Researcher: The target is bacterial calpastatin: MSDKFDLDRFVTKHQEDYETALSEIQQGKKQSHWMWYIFPQLKGLGKSDRAEFYGIASLPEAVAFLQHPLLGSHLKEITTALLPQTATAREIFGKPDDRKLHSSMTLFALVEDDSLFQDVLDKFFAGVYDEKTLKLLGIR

The starting nanobody, numbered sequentially along its chain, is: QLQLVESGGGLVQAGGSLRLSCTASGSTAYEGWFRQGPGKEREFVAYIDTMDGYTYYADSVKGRFTISRDNAKNTLYLQMNSLKSEDTAVYYCAAHPEENPKTAVWGKGTRVTVSS

The two are predicted to dock like this:
């Protein structure tokens, strides 16, 4: 049988685009289209076919993504690259991708045992979790 | 529809052990534990896939906590050993119904206090 969560859909795109995404973030400005699979968010927040296809369906899928040897290491690396930035999330990502960052960091802060994703929430979003994500998860 | 009944929380000294239980009223795809410490949001502790028994753990609990199920009783367990003050939290069981596995159903929580 195939991958329980079909994480291969992310692996293919990471193989294609991750190094570009990392370079753009390190330079302080997202310039190409990779948001959906580099900083994934919970399914149900976006309306497009790509938002639905790359949406994380559940907390167990988010756990599996973060513990995946390629995807988890990439997410942690690119998220760490945000911490020294002096620009705002809006300046780095633009609208609406700054909101996708907020949703993504909220999701992974719930399934992470260190402070990395919380540090991004603290830095860029005043420590406030994305309420739409929490509501969809049944926490709020 | 799906209901979760938790038990097993209490006061325990550092270095001690405690076992939490959670009984589900229906079929699930995933079951797990989250915890919420003072001044924090809920955070992941462990998950088990009910079909194949595969487990996931937060790094902070690996080697100390064990998640397991008794399939006959439809009961989820969390065995917590070598407890630390940092483990003080309200522990919530979570279940993902087999019919709708993306939606989490949450228990009401059971308090664990680890004293020094």
């Amino acid at each position: 049988m195939s991958d329980k969560f079909d994480l291969d859909r992310f692996v293919t795109k990471h193989q294609e685009d991750y190094e570009t995404a990392l370079s753009e973030i390190q330079q302080g400005k997202k310039q190409s289209h990779w948001m959906w699979y580099i900083f994934p968010q919970l399914k149900g927040l976006g309306k497009s076919d790509r938002a639905e296809f790359y949406g994380i369906a559940s907390l167990p899928e988010a756990v599996a993504f973060l513990q995946h040897p390629l995807l988890g290491s990439h997410l942690k690396e690119i998220t760490t690259a945000l911490l020294p930035q002096t620009a705002t999330a809006r300046e780095i990502f633009g609208k609406p991708d700054d909101r996708k960052l907020h949703s993504s960091m909220t999701l992974f802060a719930l399934v992470e045992d260190d402070s990395l994703f919380q540090d991004v929430l603290d830095k860029f979003f005043a420590g406030v979790y994305d309420e739409k994500t929490l509501k969809l998860l049944g926490i709020r | 529809q799906l209901q979760l009944v938790e038990s097993g929380g209490g006061l325990v000294q550092a270095g001690g052990s405690l076992r939490l239980s959670c009984t589900a009223s229906g079929s699930t795809a995933y079951e797990g534990w989250f915890r919420q410490g003072p001044g924090k949001e809920r955070e992941f502790v462990a998950y088990i896939d009910t079909m194949d028994g595969y487990t996931y753990y937060a790094d902070s609990v690996k080697g100390r906590f064990t998640i397991s199920r008794d399939n006959a009783k439809n009961t989820l367990y969390l065995q917590m050993n070598s407890l630390k003050s940092e483990d003080t939290a309200v522990y919530y069981c979570a279940a993902h119904p087999e019919e709708n596995p993306k939606t989490a159903v949450w228990g009401k929580g059971t308090r664990v206090t680890v004293s020094s």

Modeller: All structures and binding changes here are computed, not measured, and outcomes reflect how a prediction model scores each variant's interface.

Researcher: The first replacement in the binder is Y56N, just past CDR2. How does it fare?

Modeller: It is far inferior to the starting design by the score. Y56 lies against the target's helical residues V63, A64 and Q67, whereas the asparagine variant cannot be placed reliably. A short polar amide probably cannot cover that surface as a ring does.

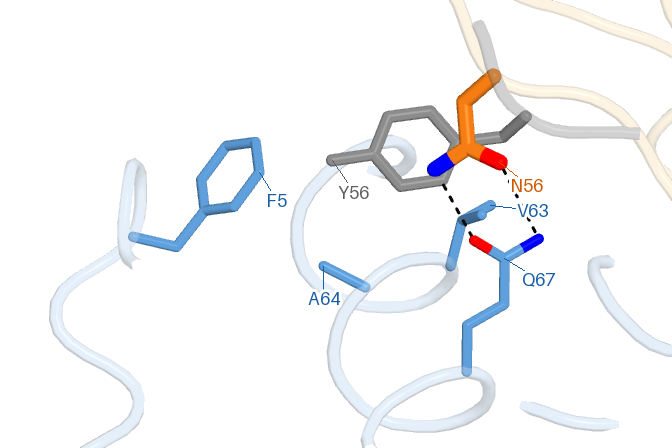
Y56N beside target F5, V63, A64 and Q67, with the old side chain gray, the new one orange and target residues blue. Here and below, any dashes link polar atoms that lie close in one sampled model; only those that persist from model to model count as bonds in the text.

Researcher: What about Y54S, in CDR2?

Modeller: That one is superior by the score and becomes the parent for the next round. Tyrosine only grazes target K4, while serine hydrogen-bonds to it, although binder Y56 loses contact with target A64. A small polar group may fit better beside the lysine.

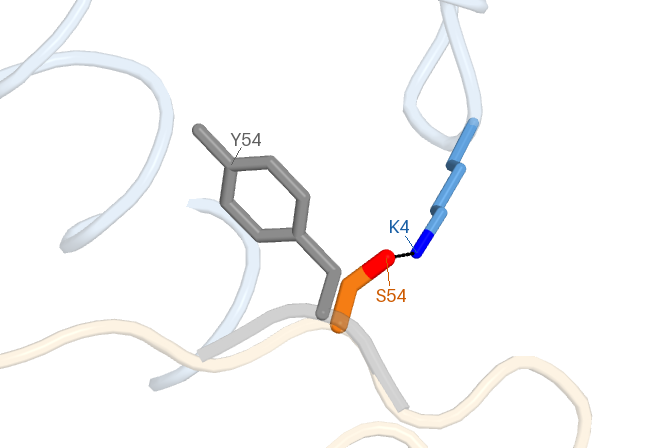
Y54S next to target K4.

Researcher: And A104Y, in CDR3?

Modeller: By the score, it is far inferior to the parent. Alanine just reaches target L137, and with tyrosine no dependable binding arrangement emerges. I infer that there is too little room for a ring.

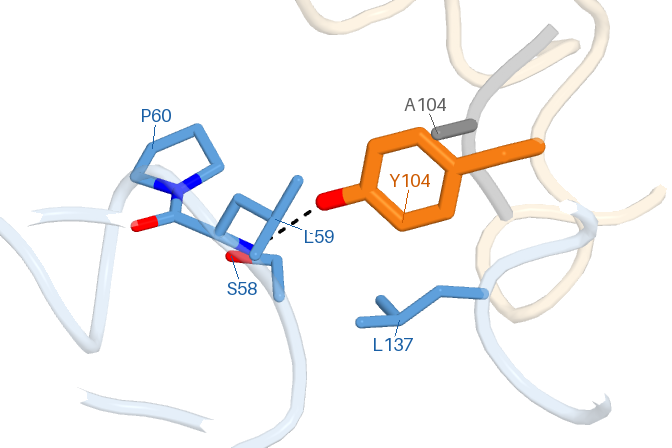
A104Y with target S58, L59, P60 and L137.

Researcher: What does Y30P do in CDR1?

Modeller: It gives a far inferior variant by the score. Y30 rests on target F5 and P60, but with proline the model cannot settle on a complex. Losing the aromatic surface could be responsible, as could proline's constraint on the backbone.

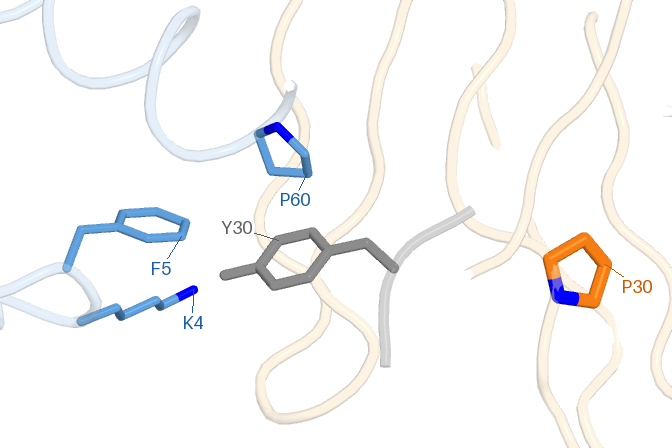
Y30P laid onto the parent's pose, near target K4, F5 and P60.

Researcher: How does D49M, in CDR2, compare?

Modeller: The score rates it far inferior. D49 forms a salt bridge with target K4, and the methionine variant has no trustworthy placement. Methionine is uncharged, so it presumably leaves the lysine short of an important partner.

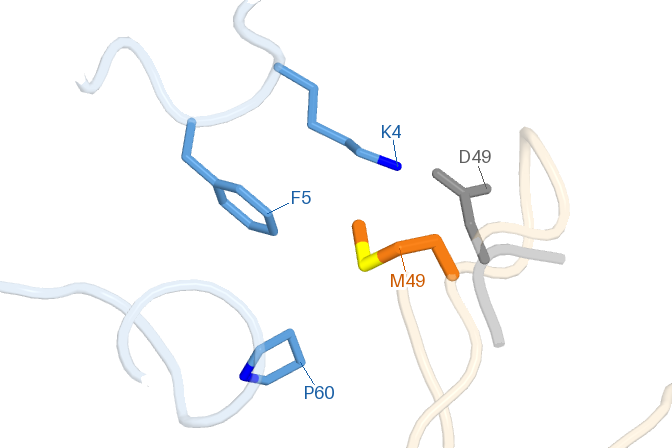
D49M alongside target K4, F5 and P60.

Researcher: Next is H96N, near the start of CDR3.

Modeller: It is inferior by the score, so histidine stays. Both side chains sit against target P60, and the contacts do not explain the difference. Perhaps a flat ring fits the proline better than an amide.

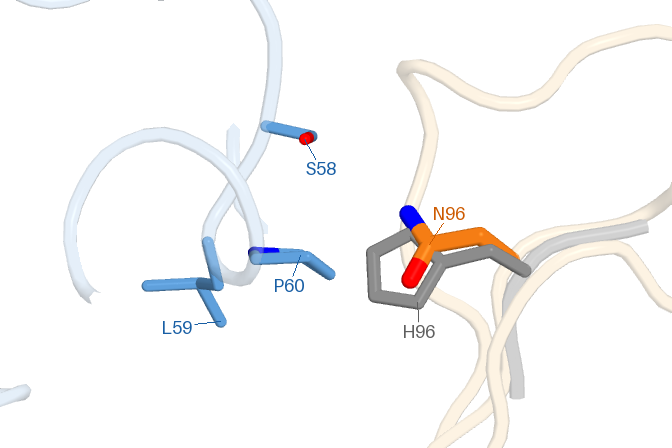
H96N facing target S58, L59 and P60.

Researcher: Back in CDR1, what happens with Y30F?

Modeller: Phenylalanine is superior by the score, and the parent now carries Y30F with Y54S. The ring meets target F5 and P60 just as tyrosine does, so no new contact accounts for the gain. This nonpolar patch may simply prefer a ring without a hydroxyl.

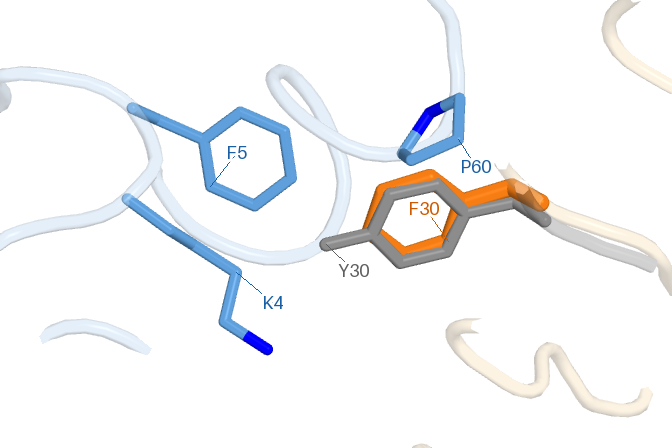
Y30F with target K4, F5 and P60.

Researcher: What comes of S54Q?

Modeller: It is about level with the parent by the score, and serine is kept. In this parent's model, S54 only brushes target K4. Glutamine hydrogen-bonds to that lysine, and binder A58 and S60 gain packing against target D113. A hydrogen bond from position 54 therefore seems insufficient to improve predicted binding.

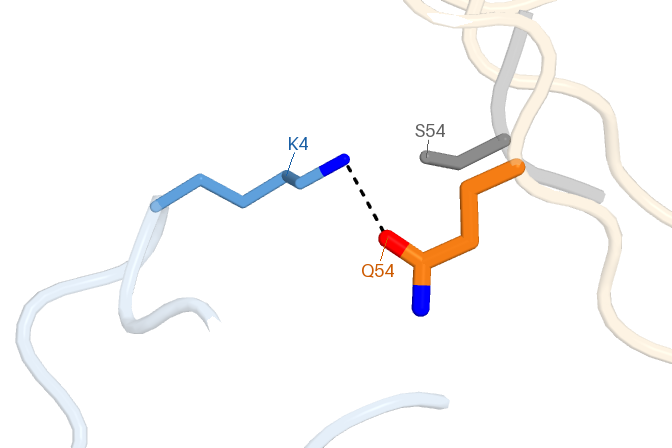
S54Q beside target K4.

Researcher: And if the replacement is F30R?

Modeller: The result is far inferior by the score. Phenylalanine covers target F5 and P60, while arginine leaves the binder's placement uncertain. A flexible, charged side chain probably suits that patch poorly, especially with the target's positive K4 nearby.

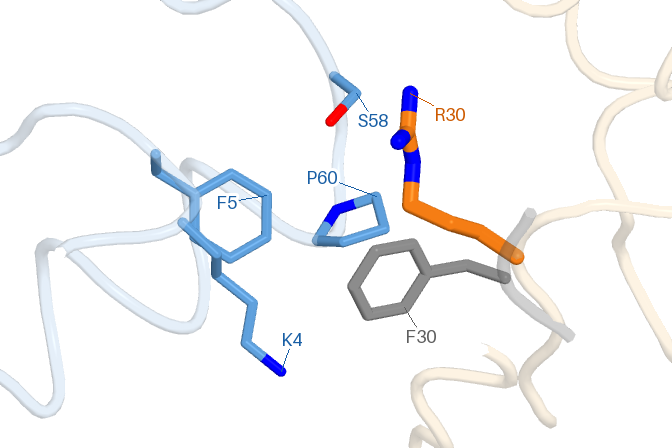
F30R overlaid on the parent's pose, with target K4, F5, S58 and P60.

Researcher: How does the round with A104L go?

Modeller: Leucine is far inferior by the score. It presses against target L59 and L137, which alanine only skims. Binder Y56 also gains a hydrogen bond to target K4, and binder H96 meets target S58. However, binder Y47 loses target V63, and binder W106 loses target L59. As with tyrosine here, added bulk may disturb the surrounding fit.

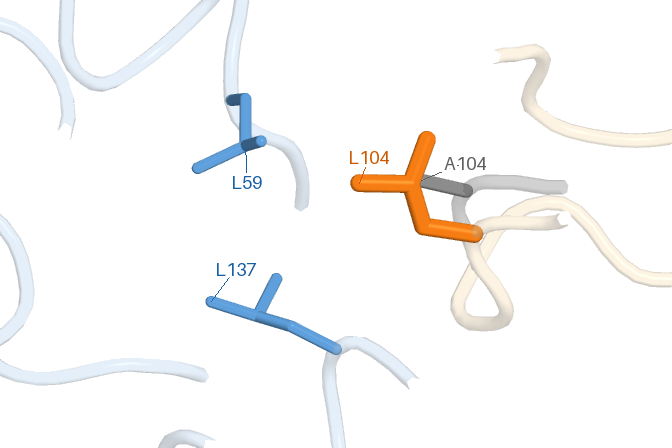
A104L near target L59 and L137.

Researcher: What about H96T?

Modeller: By the score, it comes out far inferior. Histidine leans on target P60, whereas threonine makes only glancing contact with target S58 and P60. Its short, branched side chain seems unable to span the gap.

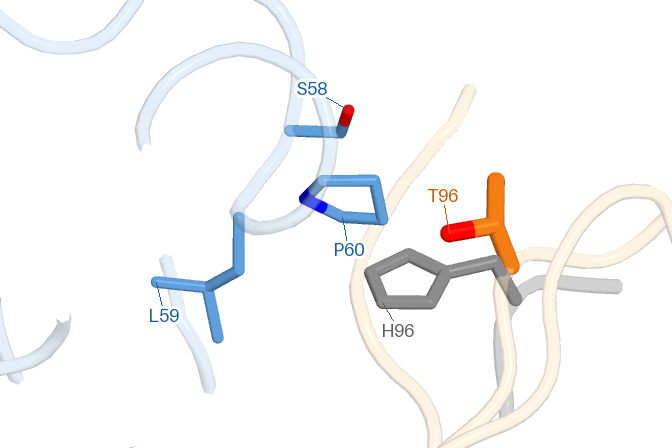
H96T beside target S58, L59 and P60.

Researcher: Further along CDR3, how does K102V do?

Modeller: It is superior by the score and joins Y30F and Y54S in the parent. Lysine contacts target A57. Valine keeps that contact, reaches target L42 and forms a backbone-to-backbone hydrogen bond with A57. Elsewhere, binder H96 gains target L59, and the backbones of binder A104 and target L137 hydrogen-bond. A compact nonpolar side chain may let the loop settle closer to the target.

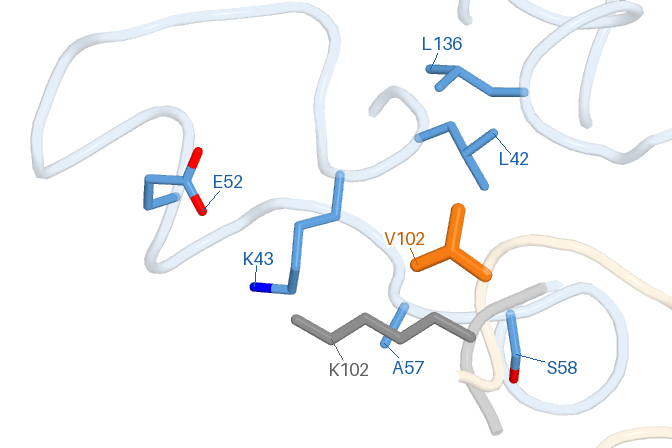
K102V among target L42, K43, E52, A57, S58 and L136.

Researcher: What is the effect of Y47D, at the edge of CDR2?

Modeller: The variant is far inferior by the score. Y47 spreads across L59, P60 and V63 on a target helix, and aspartate yields no convincing complex. Putting a small, charged group against that hydrophobic surface is likely to be costly.

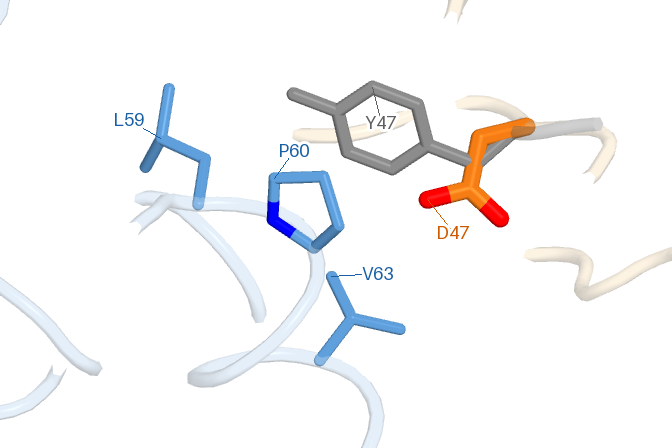
Y47D superimposed on the parent's pose, by target L59, P60 and V63.

Researcher: S54Y restores the starting residue. How does it compare now?

Modeller: The score is essentially unchanged, so the parent retains serine. Serine lightly touches target K4, tyrosine lightly touches target M1 and K4, and binder Y56 regains target A64. Serine's earlier advantage does not show here, suggesting that it depends on the rest of the binder.

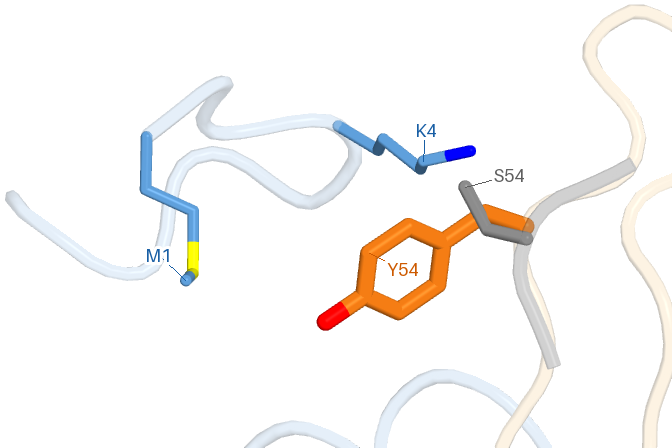
S54Y with target M1 and K4.

Researcher: And D52W, also in CDR2?

Modeller: That replacement is far inferior by the score. Aspartate makes a salt bridge with target K4, which tryptophan scarcely reaches. Binder Y56 picks up target A64 and binder V102 picks up target L136, but these apparently cannot make up for the lost charge pairing.

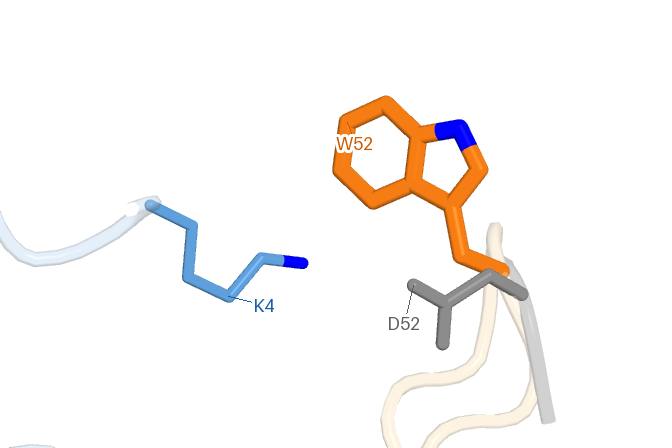
D52W next to target K4.

Researcher: Where does H96F land?

Modeller: Roughly equal to the parent by the score, so H96 remains. Either ring lies against target L59 and P60. Binder S54 and Y56 gain hydrogen bonds to target K4, and binder D59 meets target D113 while escaping the like charge of target E112. Against that, binder Y47 loses target L59 and binder Y56 loses target V63. Taken with asparagine and threonine, this suggests that ring shape is what matters at 96.

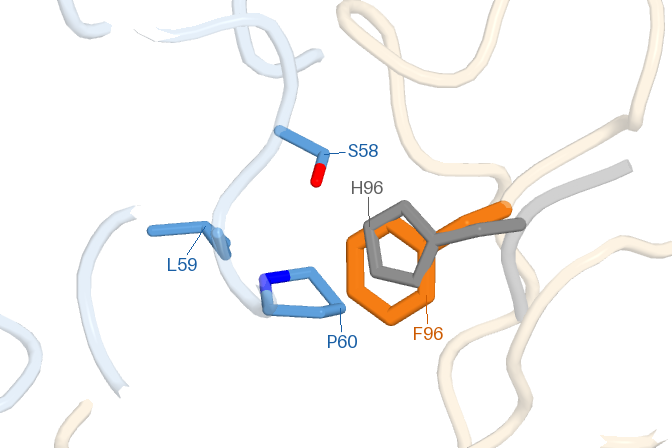
H96F facing target S58, L59 and P60.

Researcher: Which design is best overall?

Modeller: The one carrying Y30F, Y54S and K102V. It is far superior to the start by the score, and its interface is predicted with confidence. Its sequence is: QLQLVESGGGLVQAGGSLRLSCTASGSTAFEGWFRQGPGKEREFVAYIDTMDGSTYYADSVKGRFTISRDNAKNTLYLQMNSLKSEDTAVYYCAAHPEENPVTAVWGKGTRVTVSS

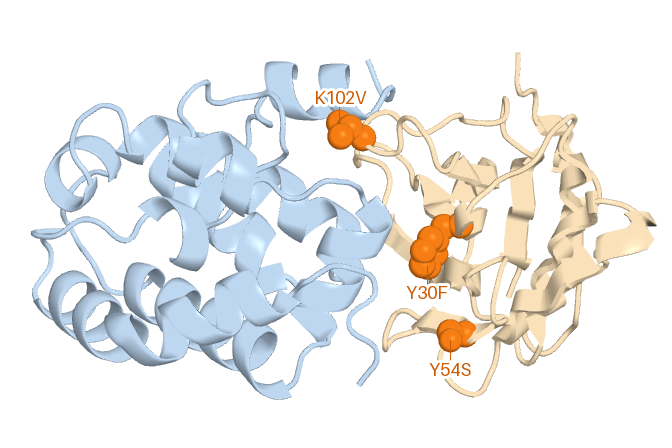
The whole final complex, with the target pale blue, the binder pale orange and the side chains changed from the start as orange spheres.

Researcher: What does this target want from a binder?

Modeller: The predictions favor aromatic cover over the target's F5, L59, P60 and V63: phenylalanine at binder position 30, tyrosine at 47 and 56, and histidine or phenylalanine at 96. They also favor keeping binder D49 and D52 paired with target K4. Nearby position 54 is more tolerant, with serine, glutamine and tyrosine comparable in the later parents. In CDR3, they prefer valine at 102 and a small alanine at 104, where the binder's backbone bonds to target A57 and L137.

The modelled interface also includes framework residues that no round tests. Binder F34 sits on target L59, F44 on target V63 and V111, and W106 on target L59, G138 and I139, while binder E41 forms a salt bridge with target R140.

The predictions disfavor proline or arginine at 30, short polar or charged side chains in place of the rings at 47, 56 and 96, loss of the acids at 49 and 52, and bulk at 104. Extra contacts alone are a poor guide, since A104L and D52W each add some while predicted binding falls sharply.